Recognition of a ubiquitin-conjugating enzyme by a nanobody

The target is the eukaryotic ubiquitin-conjugating enzyme E2-17 kDa, isoform X3. The site comprises its N-terminal helix and a neighbouring strand and loop, and the binder is a nanobody of 117 residues.

Target sequence: MSTPARRRLMRDFKRLQEDPPTGVSGAPTDNNIMIWNAVIFGPHDTPFEDGTFKLTIEFTEEYPNKPPTVRFVSKMFHPNVYADGGICLDILQNRWSPTYDVSAILTSIQHLIYRSSITSLIIIIP

Starting nanobody sequence: QVQLVESGGGLVQSGDSLRLSCTASGRLSSFLLLGWYRQAPGKRRELVADIFLKDLFDYADSVKGRFTISRDNTKDTVYLQMNSLKPEDTAVYYCNAWSRSTMQTYWGKGTQVTVSS

The two are predicted to dock like this:
Amino acid sequence: MSTPARRRLMRDFKRLQEDPPTGVSGAPTDNNIMIWNAVIFGPHDTPFEDGTFKLTIEFTEEYPNKPPTVRFVSKMFHPNVYADGGICLDILQNRWSPTYDVSAILTSIQHLIYRSSITSLIIIIP
Amino acid sequence: QVQLVESGGGLVQSGDSLRLSCTASGRLSSFLLLGWYRQAPGKRRELVADIFLKDLFDYADSVKGRFTISRDNTKDTVYLQMNSLKPEDTAVYYCNAWSRSTMQTYWGKGTQVTVSS
């Protein structure tokens, strides 16, 4: 049976593929629409151009009324990244809006990485 | 490289049934989104039906109850069963799939369905 969260995630996926933001990609895992794998590519014309930031996104049945949990797969040391890979980003916490979709989530994380004049503090451990 | 080949189109009369098939050159199980679109002359291409992740189905309102999408992974084929066909169902029907391995959408070349009154 399809739930409202599952139907919204199907729409989010279709929107992501029809109008993909530059430098991001994401899709659900093969067997669970509530768990996604995502990739954010390093910014053009930077030392991180060949870098790849892998994430998991875990949704609940309360999506989009509640935000998902987003975690970096790679270990890193960053002021906005917790030891377990969680991300300190306001739209994933107290500034969440049900109008944000997966494209908006990925774009916001990408902006955090690009704006990171602290990119020298990001260490990706395979 | 993914290829999608549609078959089963043709000329039928109003009220008839027809089953379209779309065979993928790769394994069907590697596609997250599988579907059928149609385009009548002078109109935009529109979604008819799709399957997302095996068990999430979507149908255009105009075909609900008459059309059924299904898949057979052993034959790498997706089907569109079209019952109670109407002249307004006349269109070129396209198979569509999104591949996890290439992260790209693929389209078939289409098969003509013509429904006479």

Residues are numbered sequentially along each chain, not by an antibody scheme. The site offers nonpolar surface at Met10, Phe13, Pro28 and Ile33, an amide at Gln17, and opposite charges at Lys14 and Asp30. All structures and effects described here come from computation, not from experiment. Every substitution is made in the nanobody, and each design is built on and compared with the running best, initially the starting sequence.

1. Leu33→Tyr, Asp50→Ala and Trp98→Val alter residues facing the target helix. Leu33 rests against target Lys14, Asp50 forms a salt bridge with that lysine, and Trp98 covers target Phe13 and Gln17, hydrogen-bonding to the latter. Predicted binding is much weaker. No reliable pose emerges, but removing both a charge partner and a broad aromatic surface is a plausible cause.

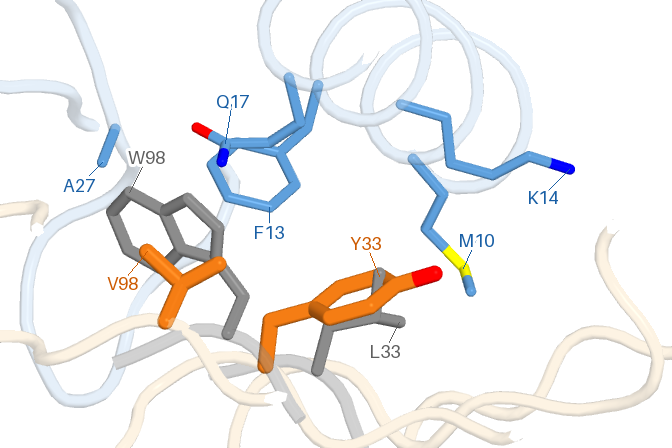
Trp98→Val and Leu33→Tyr near target Phe13, Lys14 and Gln17, with old side chains gray, new ones orange and target residues blue. Here and below, any dashes link polar atoms that lie close in one sampled model; the description keeps to bonds found in a majority of the models.

2. Leu33→Ile and Leu56→Ile accompany Arg100→Ser. Leu33 touches target Lys14, and Leu56 meets target Ser2, Arg6 and Ile33. Arg100 pairs with target Asp30 and hydrogen-bonds to the backbone of target Pro28. Predicted affinity falls sharply, and the nanobody's placement becomes uncertain. Serine is probably too short to replace arginine's interactions, although the altered branching of the isoleucines may also matter.

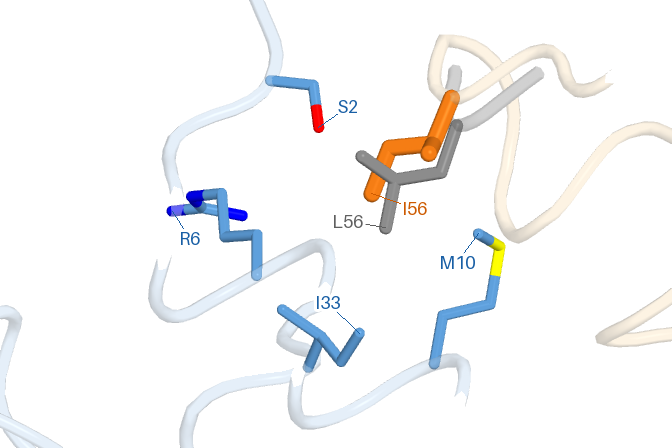
Leu56→Ile beside target Ser2, Arg6, Met10 and Ile33.

3. Asp50→Tyr, Trp98→Gln and Arg100→Asn replace polar partners of target Lys14, Gln17 and Asp30, respectively. This design is far inferior by the score. Its contacts cannot be assigned with confidence, but neutral side chains cannot preserve either salt bridge, and glutamine offers target Phe13 much less surface than an indole does.

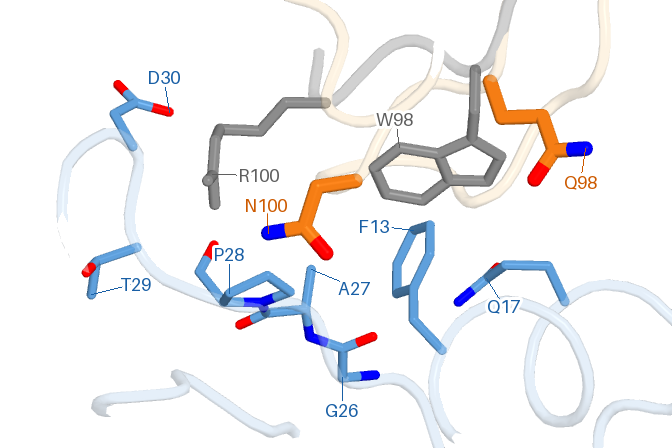
Arg100→Asn and Trp98→Gln, overlaid on the earlier pose, with target Phe13, Gln17, Pro28 and Asp30.

4. Asp50→Glu lengthens a partner of target Lys14, Leu53→Ala shortens a side chain lying against target Pro28, Asp30 and Ile33, and Trp98→Thr removes the ring over target Phe13 and Gln17. Predicted binding is reduced, with no dependable pose. Keeping the negative charge is not sufficient here, perhaps because so much nonpolar surface disappears at the other two positions.

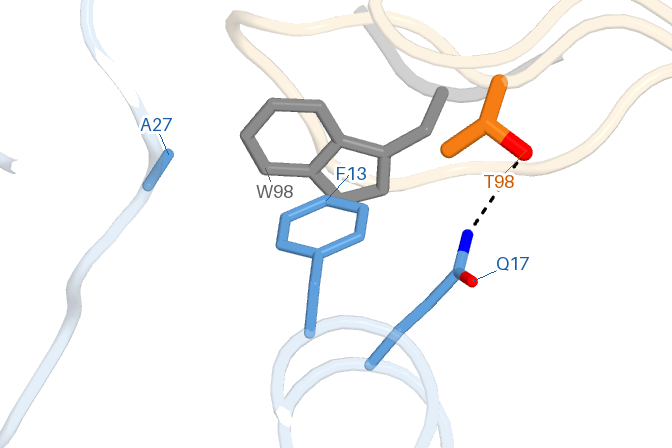
Trp98→Thr with target Phe13, Gln17 and Ala27.

5. Asp50→Val, Phe52→Thr and Arg100→Val introduce small, branched side chains. The charged originals pair with target Lys14 and Asp30, while Phe52 sits among target Met10, Phe13, Pro28 and Ile33. The predicted effect is strongly negative, so the starting sequence remains the running best. The complex is poorly defined, as might follow from giving up salt bridges while putting a hydroxyl into a hydrophobic patch.

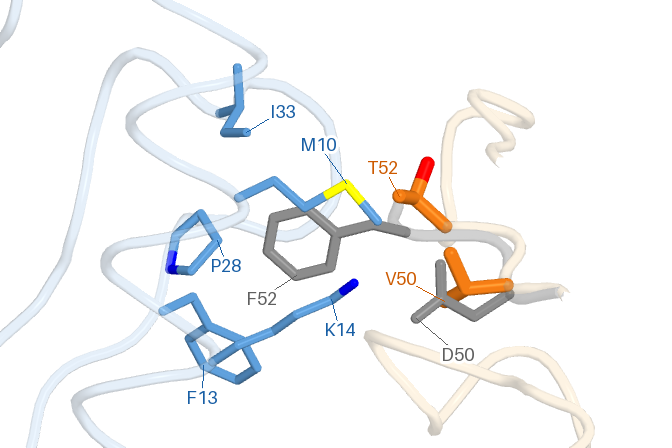
Phe52→Thr and Asp50→Val, superimposed on the earlier pose, near target Met10, Phe13, Lys14 and Ile33.

6. Phe52→Leu, Leu56→Met and Met103→Gln come together. Phe52 occupies the hydrophobic patch, Leu56 lies by target Ser2, Arg6 and Ile33, and Met103 only grazes target Ser25. Predicted binding is improved, and this design becomes the running best. Leu52 retains target Met10, Phe13 and Ile33, Met56 reaches target Arg6, Met10 and Ile33, and Gln103 remains marginal. Nanobody positions 32, 52 and 53 all lose their packing against target Pro28. An aromatic ring thus seems unnecessary at 52, but the gain cannot be assigned to any one substitution.

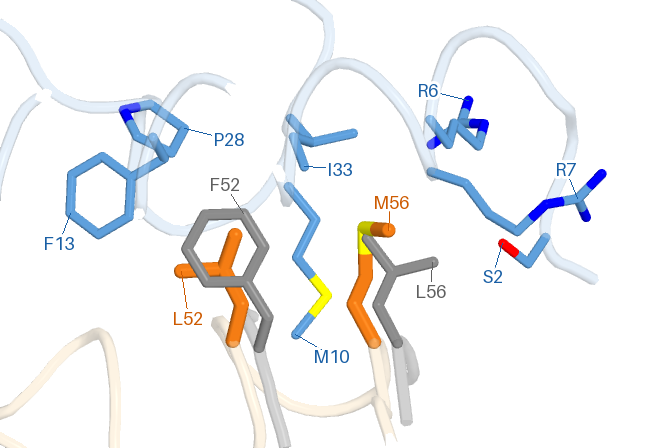
Phe52→Leu and Leu56→Met among target Arg6, Met10, Phe13, Pro28 and Ile33.

7. Leu33→Ser and Trp98→Phe are combined with Gln103→His. In the running best, Leu33 touches target Phe13 and Lys14, Trp98 meets target Phe13, Gln17 and Ala27, and Gln103 skims target Ser25. Predicted affinity falls. Ser33 keeps only the Phe13 contact, Phe98 preserves the packing without the hydrogen bond to Gln17, and His103 stays peripheral. Nanobody Arg100 also loses its backbone hydrogen bond. These losses apparently outweigh new contacts from nanobody Tyr37 to target Glu18 and from nanobody Leu32 to target Asp30.

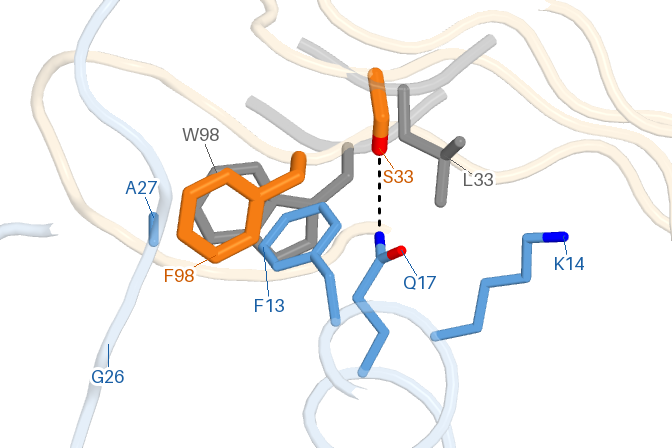
Trp98→Phe and Leu33→Ser facing target Phe13, Lys14, Gln17 and Ala27.

8. Leu34→Val alone changes a CDR1 residue that has no persistent contact with the target. The predicted effect is positive, and the substitution is carried forward. Valine makes no lasting contact either, so the interface does not explain the gain. A smaller side chain might adjust how the nanobody presents its neighbouring Leu32 and Leu33.

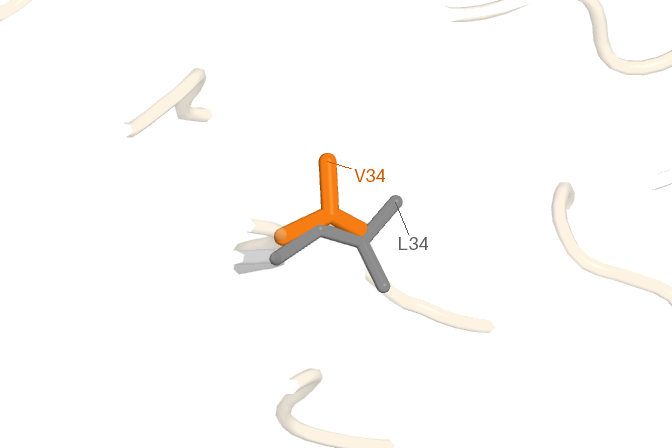
Leu34→Val, with no target residue near enough to be drawn.

9. Ser30→Gly and Gln104→Arg affect residues without stable target contacts, while Met56→Leu replaces a side chain now resting on target Arg6 and Met10. Predicted affinity rises, making this the running best. The restored Leu56 touches target Ile33, and nanobody Leu32 regains target Pro28. Gly30 and Arg104 do not engage the target steadily. A subtle loop adjustment could be responsible, though the three contributions cannot be separated.

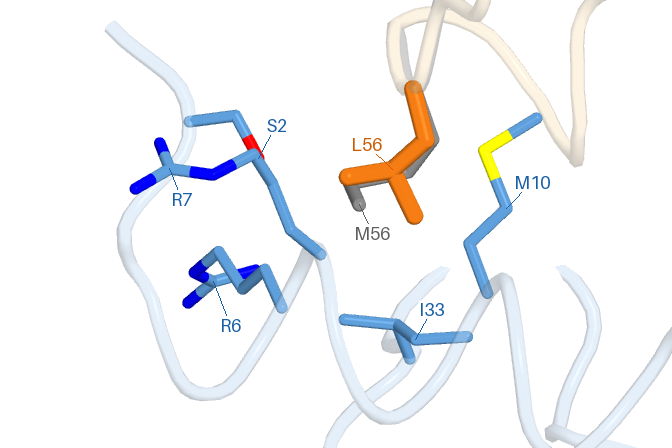
Met56→Leu near target Arg6, Met10 and Ile33.

10. Leu52→Met, Leu53→Tyr and Asp55→Leu remodel CDR2. Leu52 contacts target Met10, Phe13 and Ile33, Leu53 contacts target Pro28, Asp30 and Ile33, and Asp55 has no regular partner. Predicted binding is greatly reduced. Met52 trades target Phe13 for Pro28, Tyr53 hydrogen-bonds to the backbone of target Thr29, Asn32 and Ile33, and Leu55 brushes target Met1. Elsewhere, nanobody Asp58 loses its salt bridge to target Lys14. The added bonds to the loop may come at the expense of the fit against the helix.

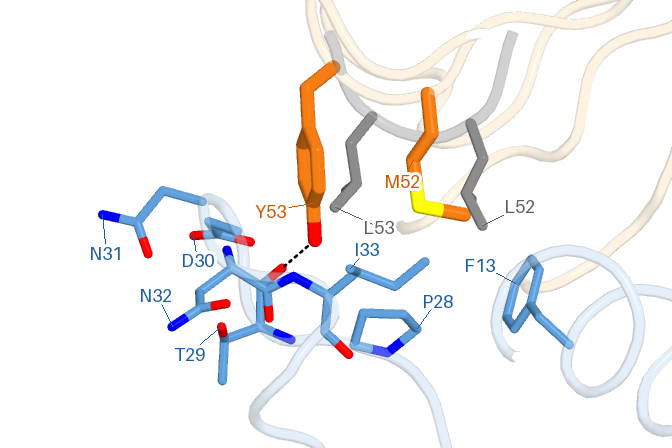
Leu53→Tyr and Leu52→Met with target Phe13 and the stretch from Pro28 to Ile33.

11. Leu32→Phe enlarges a residue on target Pro28, Ile51→Tyr enlarges one that scarcely reaches target Met10, and Trp98→Asn shrinks the partner of target Phe13, Gln17 and Ala27. By the score, the design is markedly inferior. No trustworthy arrangement is found. Crowding by the new rings is possible, as is a penalty for losing the indole, which would agree with the other designs lacking Trp98.

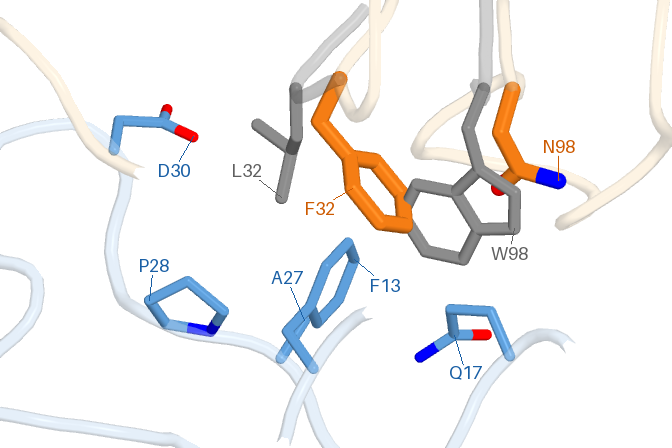
Leu32→Phe and Trp98→Asn, placed on the earlier pose, with target Phe13, Gln17, Ala27 and Pro28.

12. Leu32→Gln, Leu33→Ser and Asp58→Glu are made together. Leu32 lies on target Pro28 and Leu33 on target Phe13 and Lys14, while Asp58 touches target Met10 and pairs with Lys14. Predicted affinity falls steeply, leaving the pose unresolved. The polar replacements probably cover the target's nonpolar rings less well than leucine, and the longer acid may fit differently despite its conserved charge.

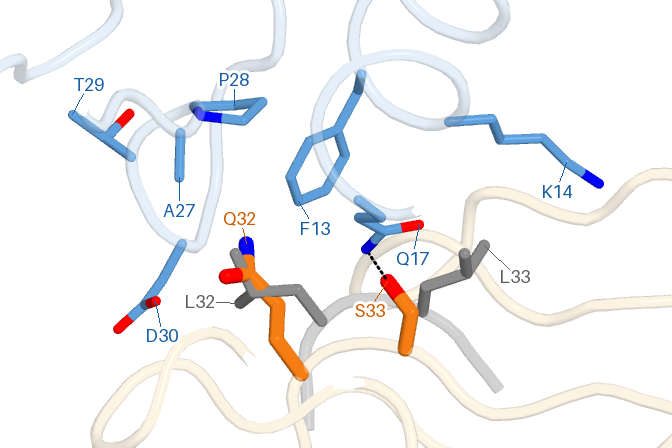
Leu32→Gln and Leu33→Ser beside target Phe13, Lys14 and Pro28.

13. Leu52→Met, Lys54→Thr and Arg100→Tyr change the occupant of the hydrophobic patch, a residue with no settled contact, and the partner of target Pro28 and Asp30. The predicted effect is large and negative. Met52 keeps leucine's partners, and Thr54 gains none. Tyr100 lies against target Thr29 and Asp30 and bonds to the Thr29 backbone, but cannot form a salt bridge. The missing charge is a likely factor, although nanobody Leu53 also loses target Ile33, and nanobody Asp58 loses target Met10.

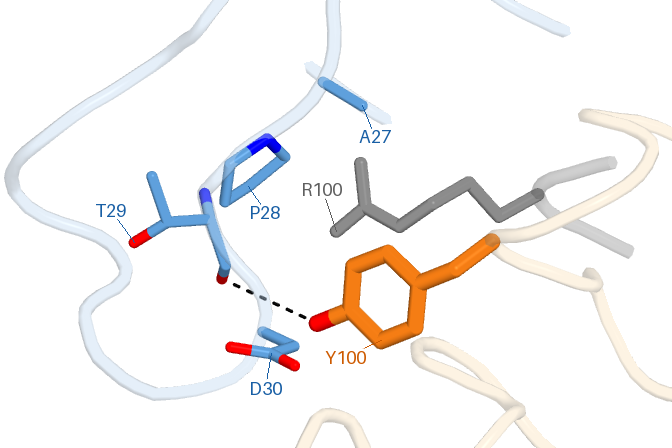
Arg100→Tyr alongside target Ala27, Pro28, Thr29 and Asp30.

14. Leu32→Glu is the sole substitution, at a residue that leans on target Pro28. Predicted binding is far weaker, and the nanobody cannot be placed reliably. Here the loss belongs to one position. A carboxylate is costly to bury against proline and may be repelled by nearby target Asp30. A preference for a moderately sized nonpolar side chain would also fit the designs carrying glutamine or phenylalanine here.

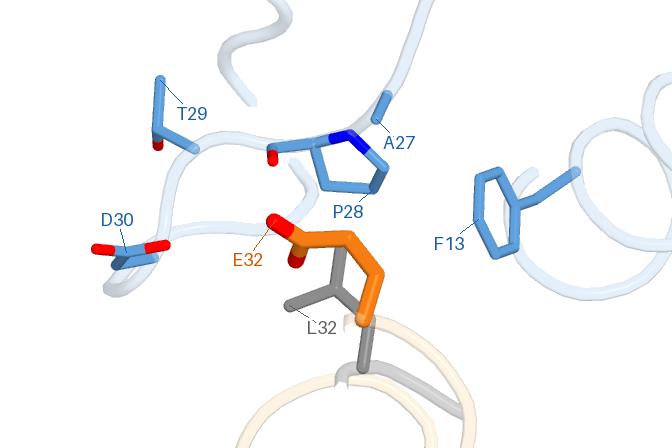
Leu32→Glu near target Phe13, Pro28 and Asp30.

15. Leu32→Gln, Leu53→His and Lys54→Asn are introduced together. Both leucines touch target Pro28, Leu53 also meets target Asp30 and Ile33, and Lys54 has no consistent partner. The design proves far inferior by the score and yields no convincing pose. Making both contacts with the proline more polar plausibly undermines this side of the interface.

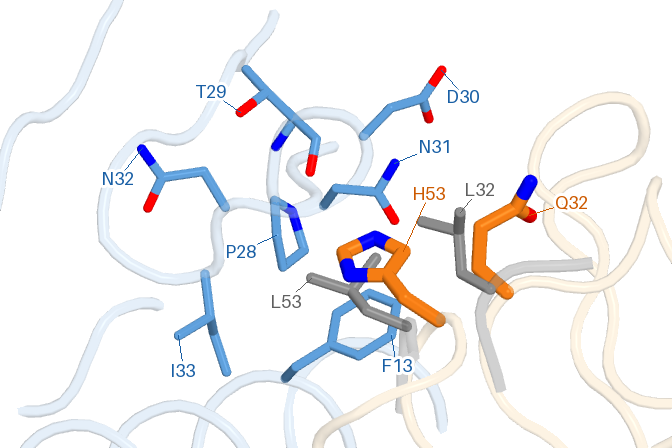
Leu53→His and Leu32→Gln around target Pro28, Asp30 and Ile33.

16. Leu33→Phe, Leu56→Arg and Phe57→Tyr each add bulk. Leu33 contacts target Phe13 and Lys14, Leu56 contacts target Ile33, and Phe57 just reaches target Met10. Predicted binding is sharply reduced, and the modelled nanobody moves to another surface. Phe33 meets target Thr107, Gln110, His111 and Tyr114. Arg56 hydrogen-bonds to target Tyr100 and, like Tyr57, to the backbone of target Arg95, whose positive charge lies close to its own. The move suggests that the original site accommodates this combination poorly.

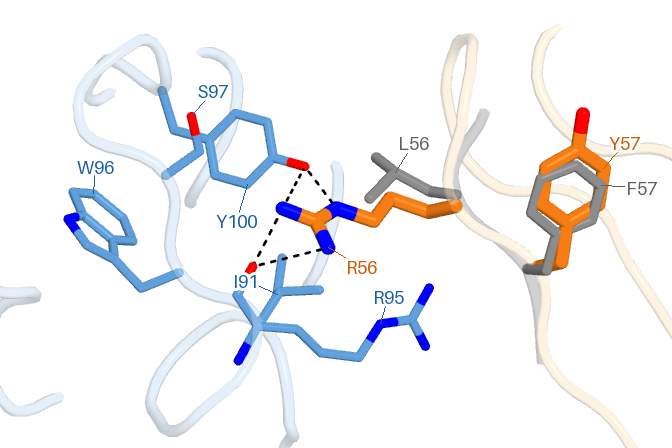
Leu56→Arg and Phe57→Tyr, with the old binder overlaid on the new pose, near target Ile91, Arg95 and Tyr100.

The best design overall is design 9, which is far superior to the start by the score and has a confidently predicted interface. It carries Ser30→Gly, Leu34→Val, Phe52→Leu, Met103→Gln and Gln104→Arg, with position 56 returned to leucine.

Final nanobody sequence: QVQLVESGGGLVQSGDSLRLSCTASGRLSGFLLVGWYRQAPGKRRELVADILLKDLFDYADSVKGRFTISRDNTKDTVYLQMNSLKPEDTAVYYCNAWSRSTQRTYWGKGTQVTVSS

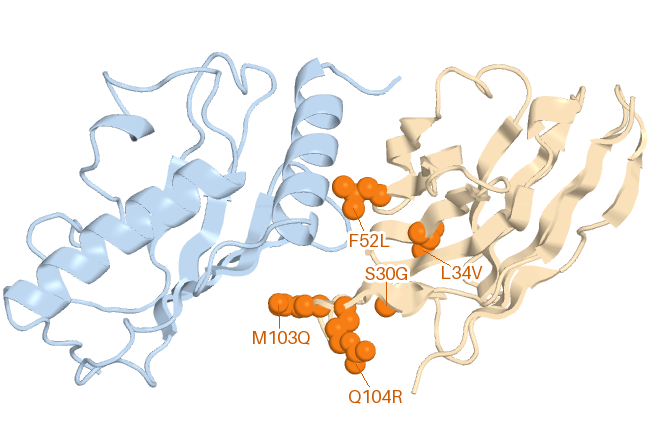
The whole final complex, with the target pale blue, the nanobody pale orange and side chains that differ from the start as orange spheres.

The predictions favor a leucine-rich binding surface flanked by well-placed polar groups. Nanobody Leu52 sits on target Met10, Phe13 and Ile33, and leucines at 32, 33, 53 and 56 extend the cover from target Lys14 to Pro28 and Ile33. Nanobody Asp50 and Asp58 complement target Lys14. Nanobody Trp98 supplies both a broad ring for target Phe13 and a hydrogen bond to Gln17, while nanobody Arg100 joins a salt bridge to target Asp30 with a bond to the Pro28 backbone.

The predicted gains come with modest hydrophobic exchanges and substitutions outside the main contacts, of which only Val34 is shown to help on its own. The predictions most directly disfavor an acidic residue at 32. On the less specific evidence of combined substitutions, they also argue against making the contact leucines polar or bulky, replacing Trp98, or giving up salt bridges, even in exchange for new hydrogen bonds.